An arginine projects from a helix of the target, a bacterial BolA family transcriptional regulator, placing a positive charge beside a stretch of exposed valine, leucine and methionine side chains.

Target sequence: MSFEIVNSPDRIAEKLRSAIGSALPDAEVSVRFAGPGHFELRVVSEAFRGRSRVEQQRLVLAAVGPLMSGESPAVHAIDRLETLLPAS

Starting design, an 89-residue minibinder: SLAEEIEKILDELEKIAKGKFPKNPEVKEEVIEAAEELLDFLQEIVELYKKRPEPIYPSDDFKKSKEKHIKLYKKQYKKVEKKLKKLLQ

The predicted pose of the binder on its target:
């Protein structure tokens, strides 16, 4: 436990929400713990309007990519990624 | 979701391969372009999972997760690529 300081699931979820929110300021982000290093994301944003599903996924993965790469990545996998338009 | 988009594109490519493609040539081109975009993206995802330096003794979960996702997206890449190549020959 002490060897993994500040890498609790809740702390990592906050980093995911923050990274996505910086890229998509209007985004409503739901983060679900799916196991150590595993997360499911649901992102609702007007920025997805007019974009293909691939483009929507690319925007989110670009935002969280730094958390999934580097020397000691906090995120091992995004097991599910949903991108949705806001309800009107 | 990405899984739904992959399935949609595979279905449209299969229709085109069976001679049941959209009658409008512009729609056929759009499906081909979407498939090519999907291939590029699947390769980007594979590279995302591969870019991590391996610690000397990574946890079993890290190894399994990395391998699982690489295999998944490579399999989907090959499926889309195979159908697209068959169409373009």
């Amino acid at each position: 436990m002490s060897f993994e300081i500040v890498n609790s699931p809740d702390r990592i979820a906050e980093k995911l929400r923050s990274a996505i929110g910086s890229a998509l300021p209007d985004a409503e982000v739901s983060v679900r713990f799916a196991g150590p290093g595993h997360f499911e994301l649901r992102v609702v944003s007007e920025a997805f309007r007019g974009r293909s599903r691939v483009e929507q996924q690319r925007l989110v993965l670009a935002a969280v990519g730094p958390l999934m790469s580097g020397e000691s990545p906090a995120v091992h996998a995004i097991d599910r990624l949903e991108t949705l338009l806001p309800a009107s | 979701s990405l899984a739904e988009e992959i399935e949609k594109i595979l279905d449209e490519l299969e229709k085109i391969a069976k001679g049941k493609f959209p009658k409008n040539p512009e729609v056929k081109e759009e499906v081909i372009e979407a498939a090519e975009e999907l291939l590029d993206f699947l390769q980007e995802i594979v590279e995302l999972y591969k870019k991590r330096p391996e610690p000397i003794y990574p946890s079993d979960d890290f190894k399994k997760s990395k391998e699982k996702h690489i295999k998944l997206y490579k399999k989907q890449y090959k499926k889309v690529e195979k159908k697209l190549k068959k169409l373009l020959q």

All structures and outcomes here were computed, and none was measured. The binder's second helix lay along that arginine, R58, and the target's V54, L61 and M68, while the following loop and third helix reached the target loop around H76. Each round was compared with the parent sequence, the best design up to that point, and only improvements were carried forward.

## Round 1: S59E

The binder's loop residue S59 had no stable contact with the target. Predicted binding after S59E was reduced. The variant could not be placed reliably on the target, a loss that the contacts did not explain.

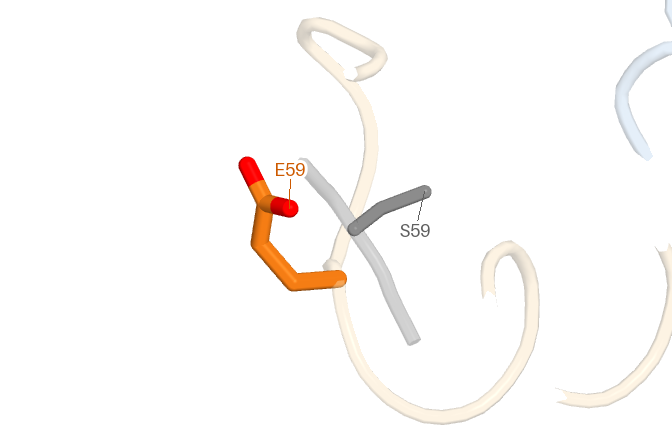
S59E, with the old side chain gray and the new one orange; target residues, blue in other close-ups, are too distant to appear. These views use one predicted model apiece and draw its polar contacts as dashes; the text counts only contacts that most of the models share.

## Round 2: I56K

I56, in the same binder loop, also lacked a lasting contact. It seemed that I56K left predicted affinity where it was. The lysine did not engage the target either, and the swap was set aside.

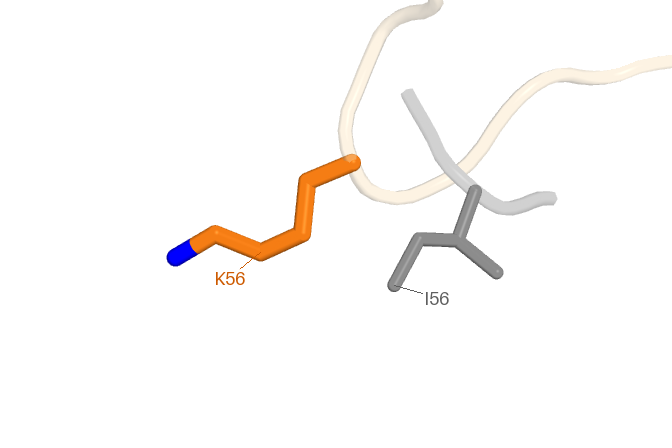
I56K, with no target residue near enough to draw.

## Round 3: F41L

F41, on the binder's second helix, rested against target residues V54, Q57, R58 and L61. After F41L, the binder was predicted to hold on more loosely than the parent sequence. No dependable binding mode emerged, perhaps because leucine could not cover the surface spanned by the ring.

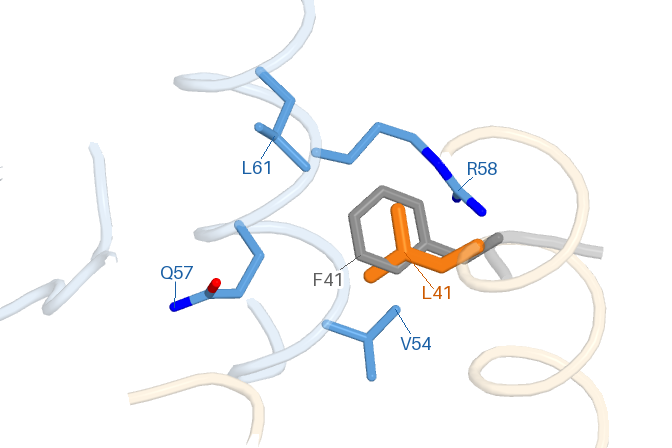
F41L with target V54, Q57, R58 and L61.

## Round 4: L2W

L2, on the binder's first helix, lay against the target's Q57. The L2W variant was expected to bind more weakly than the parent sequence. Its placement was uncertain, and the bulky indole may have been hard to accommodate.

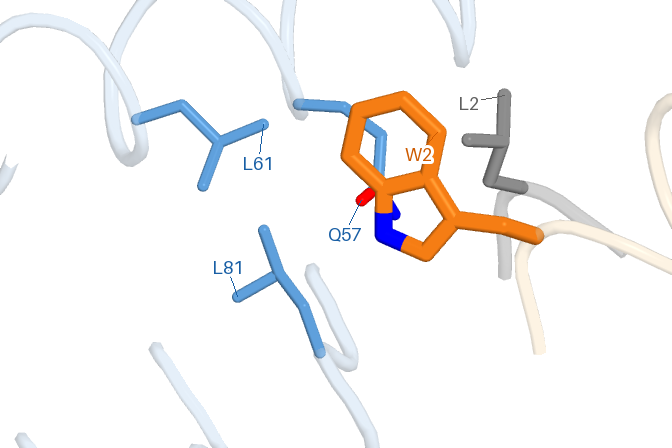
L2W with target Q57, L61 and L81.

## Round 5: E37D

On the binder's second helix, E37 touched target V54 and formed a salt bridge with R58, but sat near the like-charged E55. Carrying E37D, the binder was predicted to attach more firmly, and the swap was kept. Aspartate retained only the salt bridge, so its shorter reach may have eased repulsion from E55. The gain came despite lost hydrogen bonds from binder residues Y49, S65 and H69.

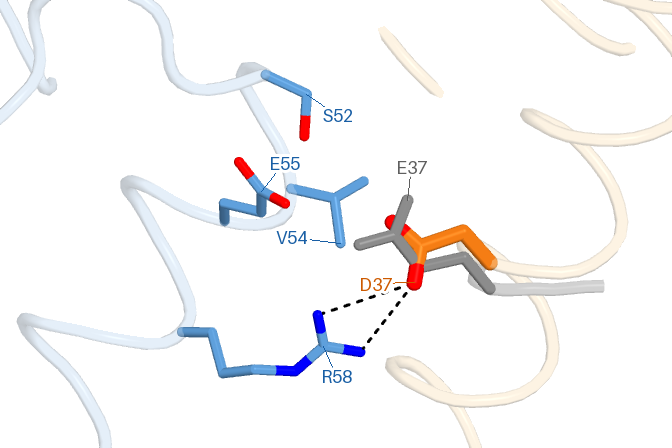
E37D with target S52, V54, E55 and R58.

## Round 6: S59E

In the parent sequence, S59 now grazed the target's H76. For the S59E variant, the computed strength of binding shrank. Glutamate found no lasting partner. Binder P53 gained contact with target E71, but binder R52 and D61 lost contacts with S69 and H38, respectively, suggesting an unfavorable shift of the loop.

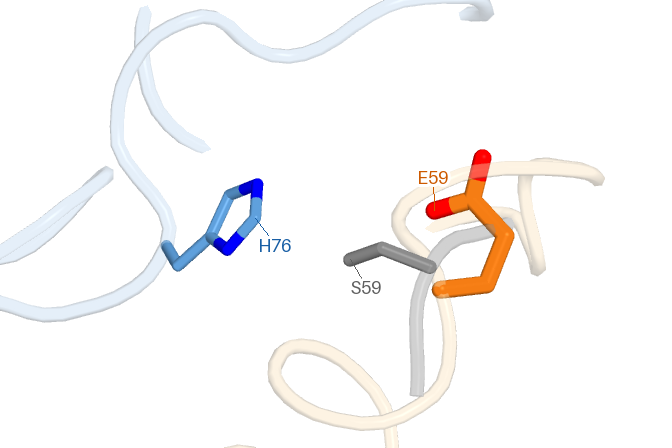
S59E with target H76.

## Round 7: L2I and Y49N

Binder L2 brushed target Q57, while Y49, on the second helix, lay against target M68 and A77. Predicted binding after L2I and Y49N was greatly reduced, with no well-defined complex. Loss of the aromatic ring was a plausible cause, although the swaps were not separated.

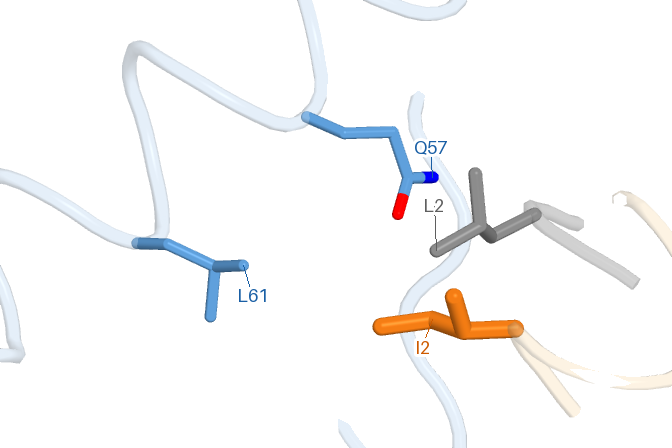
L2I with target Q57 and L61.

## Round 8: E44P

E44, on the binder's second helix, leaned on target R58 and formed a salt bridge with it. E44P appeared to leave modelled affinity far lower. The binder had no settled position, probably because proline both removed the charge pairing and disrupted the helix's backbone hydrogen bonding.

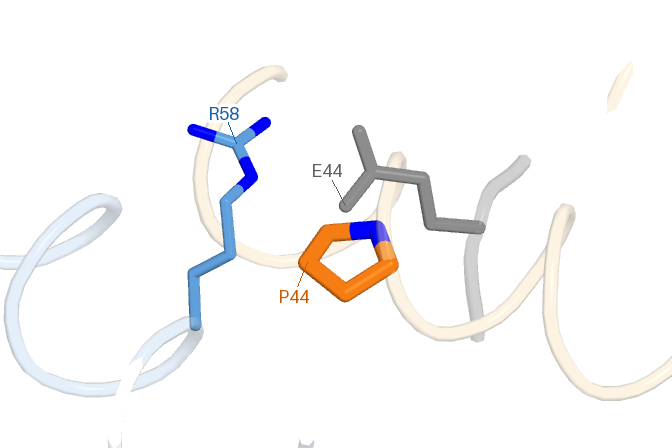
E44P with target R58.

## Round 9: R52M

The binder's loop residue R52 touched target M68, S69 and H76 and hydrogen-bonded to the backbone of M68, V75 and H76. After R52M, the binder was predicted to hold on more tightly, and this variant became the parent sequence. Methionine gave up those hydrogen bonds but stayed against M68 and H76. Binder Y49 regained its bond to the target's I78 backbone, and P53 shifted from target G70 to S69 and P73. A flexible nonpolar side chain may have suited the surface around M68 better than a charged one.

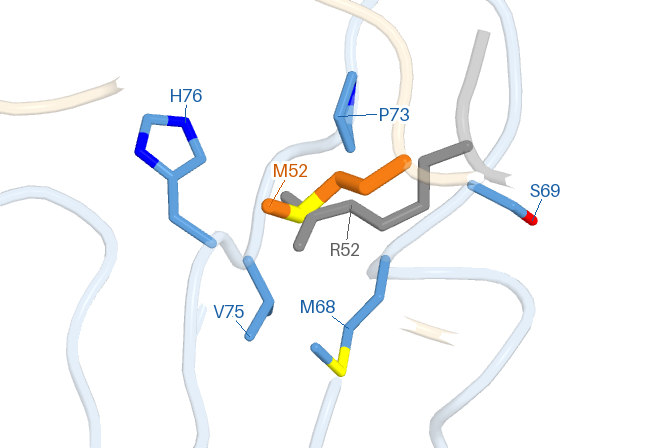
R52M with target M68, S69, P73, V75 and H76.

## Round 10: L2Q and F41R

Binder L2 skimmed target Q57, and F41 covered V54, Q57, R58 and L61. With L2Q and F41R, the variant was expected to bind far more weakly. No reliable arrangement was found. Arginine would put positive charge beside target R58 and on a nonpolar patch, though L2Q may have contributed.

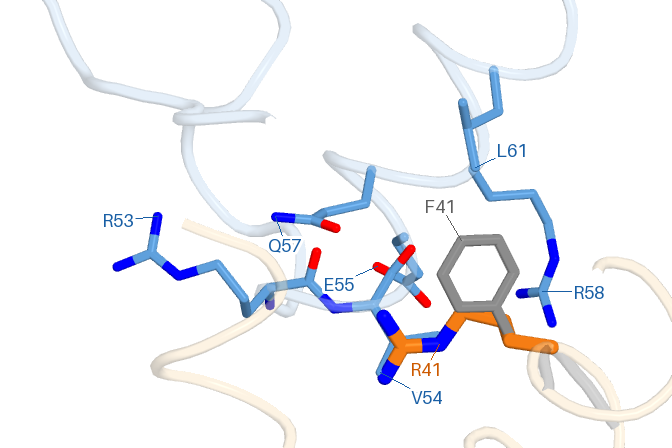
F41R with target R53, V54, E55, Q57, R58 and L61.

## Round 11: L2W

Binder L2 still made only glancing contact with target Q57. Carrying L2W, the binder was predicted to attach much less firmly. Tryptophan reached target L61, I78 and L81, but binder I45 lost L61 and E5 lost R53. The large ring apparently gained its contacts at the expense of existing ones.

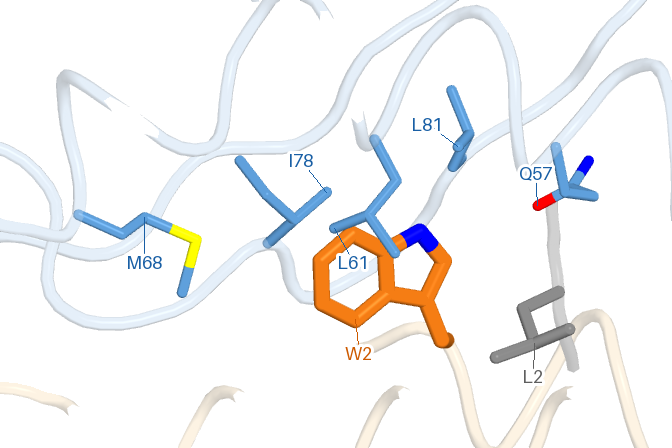
L2W with target Q57, L61, M68, I78 and L81.

## Round 12: Y49F and P53G

Binder Y49 touched target M68 and A77 and bonded to the I78 backbone, while the loop residue P53 met target S69, E71 and P73. With Y49F and P53G, the computed strength of binding shrank sharply. The complex was poorly defined, which could reflect the missing hydroxyl, a more flexible loop, or both.

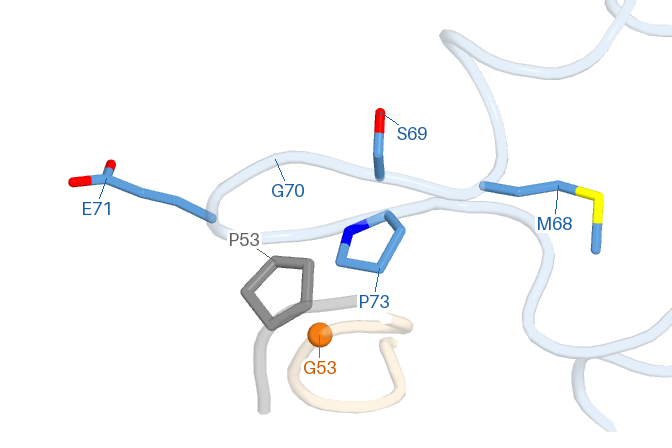
P53G with target M68, S69, G70, E71 and P73.

## Round 13: D37N

Binder D37 paired with target R58 and, in this parent sequence, lay near E55. Predicted binding after D37N was greatly reduced, and the binder's placement became uncertain. Asparagine is similar in size but neutral, so the salt bridge probably mattered more than any relief from repulsion.

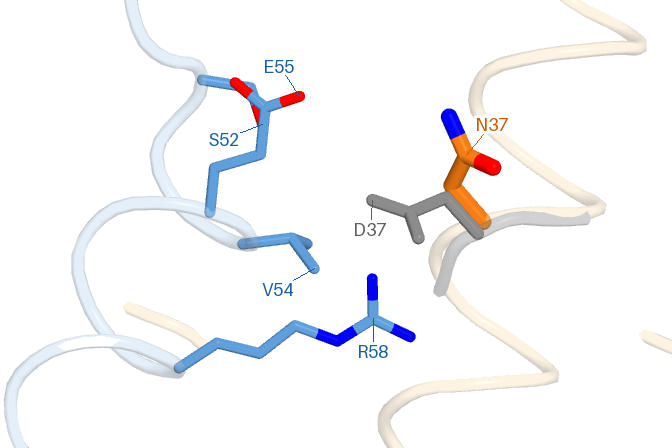
D37N with target S52, V54, E55 and R58.

## Round 14: S59E

The binder's S59 was again without a persistent contact. It seemed that S59E left predicted affinity about where it was. Glutamate stayed unengaged, binder P53 lost contact with target S69, and the parent sequence stood.

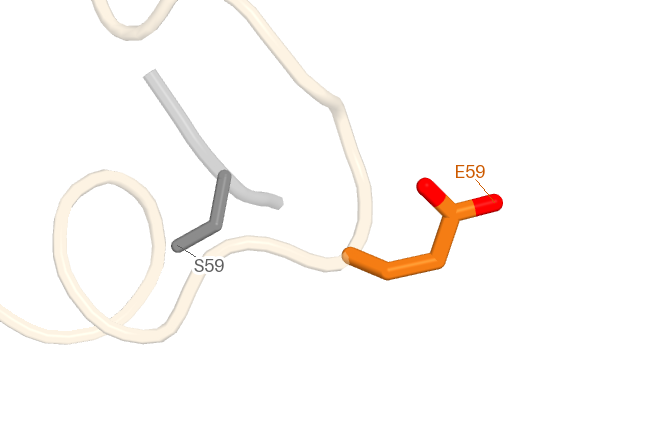
S59E, with no target residue within drawing range.

## Round 15: F41Y

Binder F41 remained seated among target V54, Q57, R58 and L61. After F41Y, the modelled binder held on more loosely than the parent sequence. Tyrosine kept the same neighbors, but binder I45 lost target L61, suggesting that the added hydroxyl disturbed a close fit.

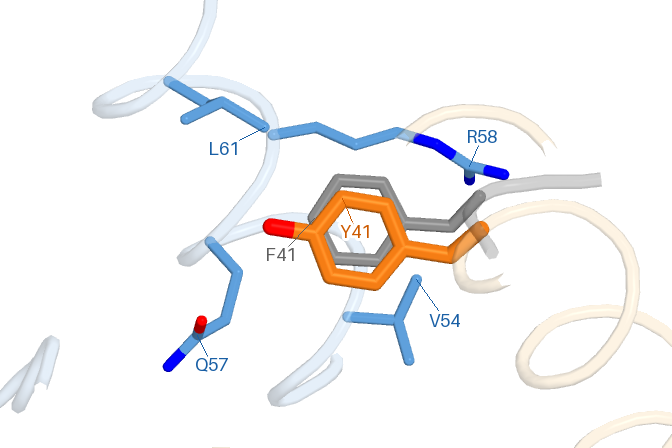
F41Y with target V54, Q57, R58 and L61.

## Round 16: S1I and L48Y

The binder's terminal S1 lightly touched target R53, Q57 and L81, and L48, on the second helix, rested on target M68. With S1I and L48Y, the variant was expected to bind far more weakly. It had no convincing position on the target. Tyrosine may have crowded M68, but neither swap was tested alone.

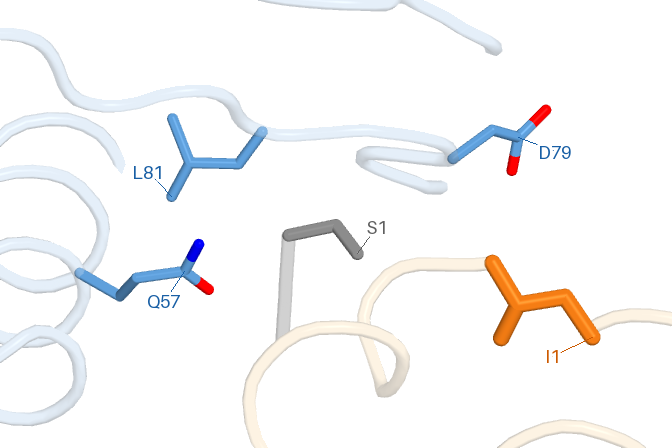
S1I with target Q57, D79 and L81.

## Round 17: A3G and I56K

Neither A3, on the binder's first helix, nor the loop residue I56 contacted the target consistently. Carrying A3G and I56K, the binder was predicted to attach more firmly, and both were kept. The new residues made no stable contacts to explain this. I56K alone had been neutral, but in an earlier parent sequence, so the credit could not be assigned.

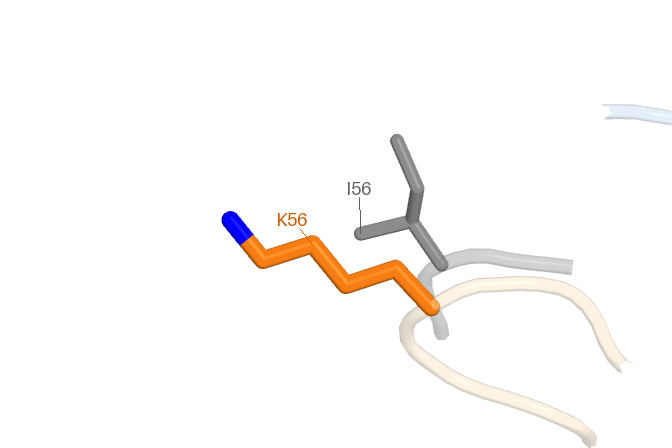
I56K, with no target residue close enough to show.

## Round 18: E5Q

E5, on the binder's first helix, lay against target R53. For the E5Q variant, the predicted strength of binding fell. Glutamine preserved the contact, suggesting that the acid's attraction to the arginine had been useful.

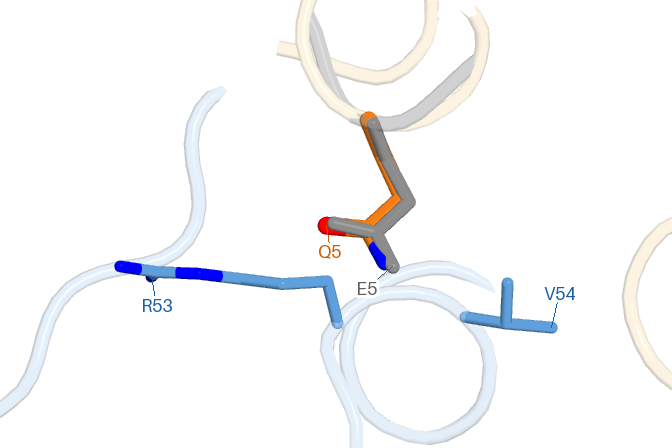
E5Q with target R53 and V54.

## Round 19: Y49K

Binder Y49 spanned target M68 and A77 and hydrogen-bonded to the I78 backbone. Computed binding after Y49K was greatly reduced. No trustworthy complex emerged, probably because a flexible, charged lysine could not replace the broad ring and its well-placed hydroxyl.

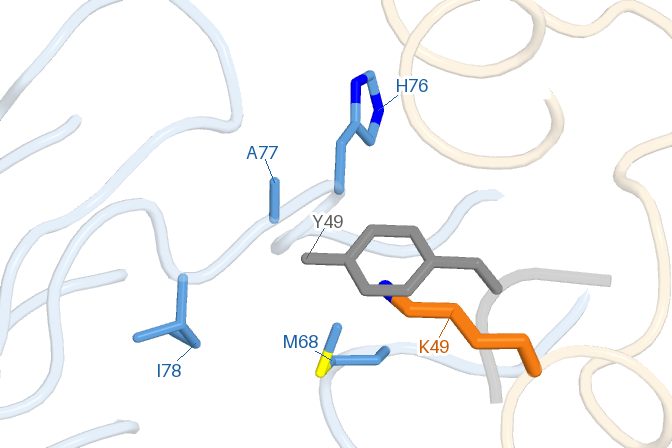
Y49K with target M68, H76, A77 and I78.

## The final design and the target's preferences

The best design came from round 17, carried A3G, E37D, R52M and I56K, and was predicted to bind far better than the starting design, with a confidently modelled interface.

Final sequence: SLGEEIEKILDELEKIAKGKFPKNPEVKEEVIEAAEDLLDFLQEIVELYKKMPEPKYPSDDFKKSKEKHIKLYKKQYKKVEKKLKKLLQ

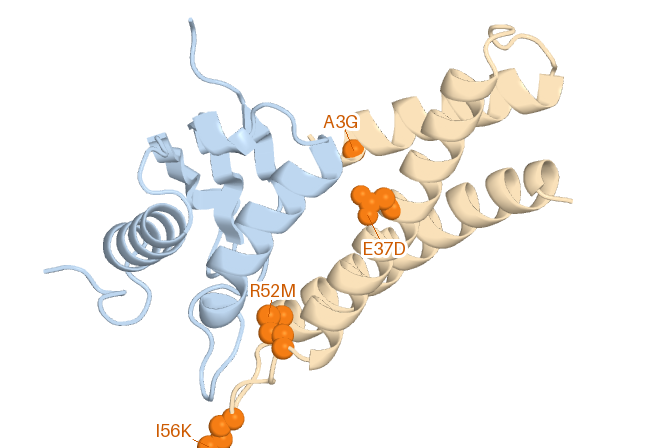
The final complex, with the target pale blue, the binder pale orange and side chains that differ from the start as orange spheres.

The predictions favored a closely fitted nonpolar core flanked by acids. On the binder's second helix, phenylalanine at 41 suited the patch between target V54 and L61, and tyrosine at 49 joined packing on M68 and A77 with a bond to the I78 backbone. Binder L38, I45 and L48 filled out this face, and methionine at 52 was preferred to arginine against target M68 and H76.

The target's arginines favored acidic partners: binder D37 and E44 for R58, and E5 for R53. In the final model, binder P53 and F62 also met the target loop, and S65 and H69 again hydrogen-bonded to target H38 and D79, though none was varied alone.

The predictions disfavored neutralizing binder positions 5 or 37, or placing leucine or tyrosine at 41, proline at 44, lysine at 49 or tryptophan at 2. Glutamate at 59 was neutral at best.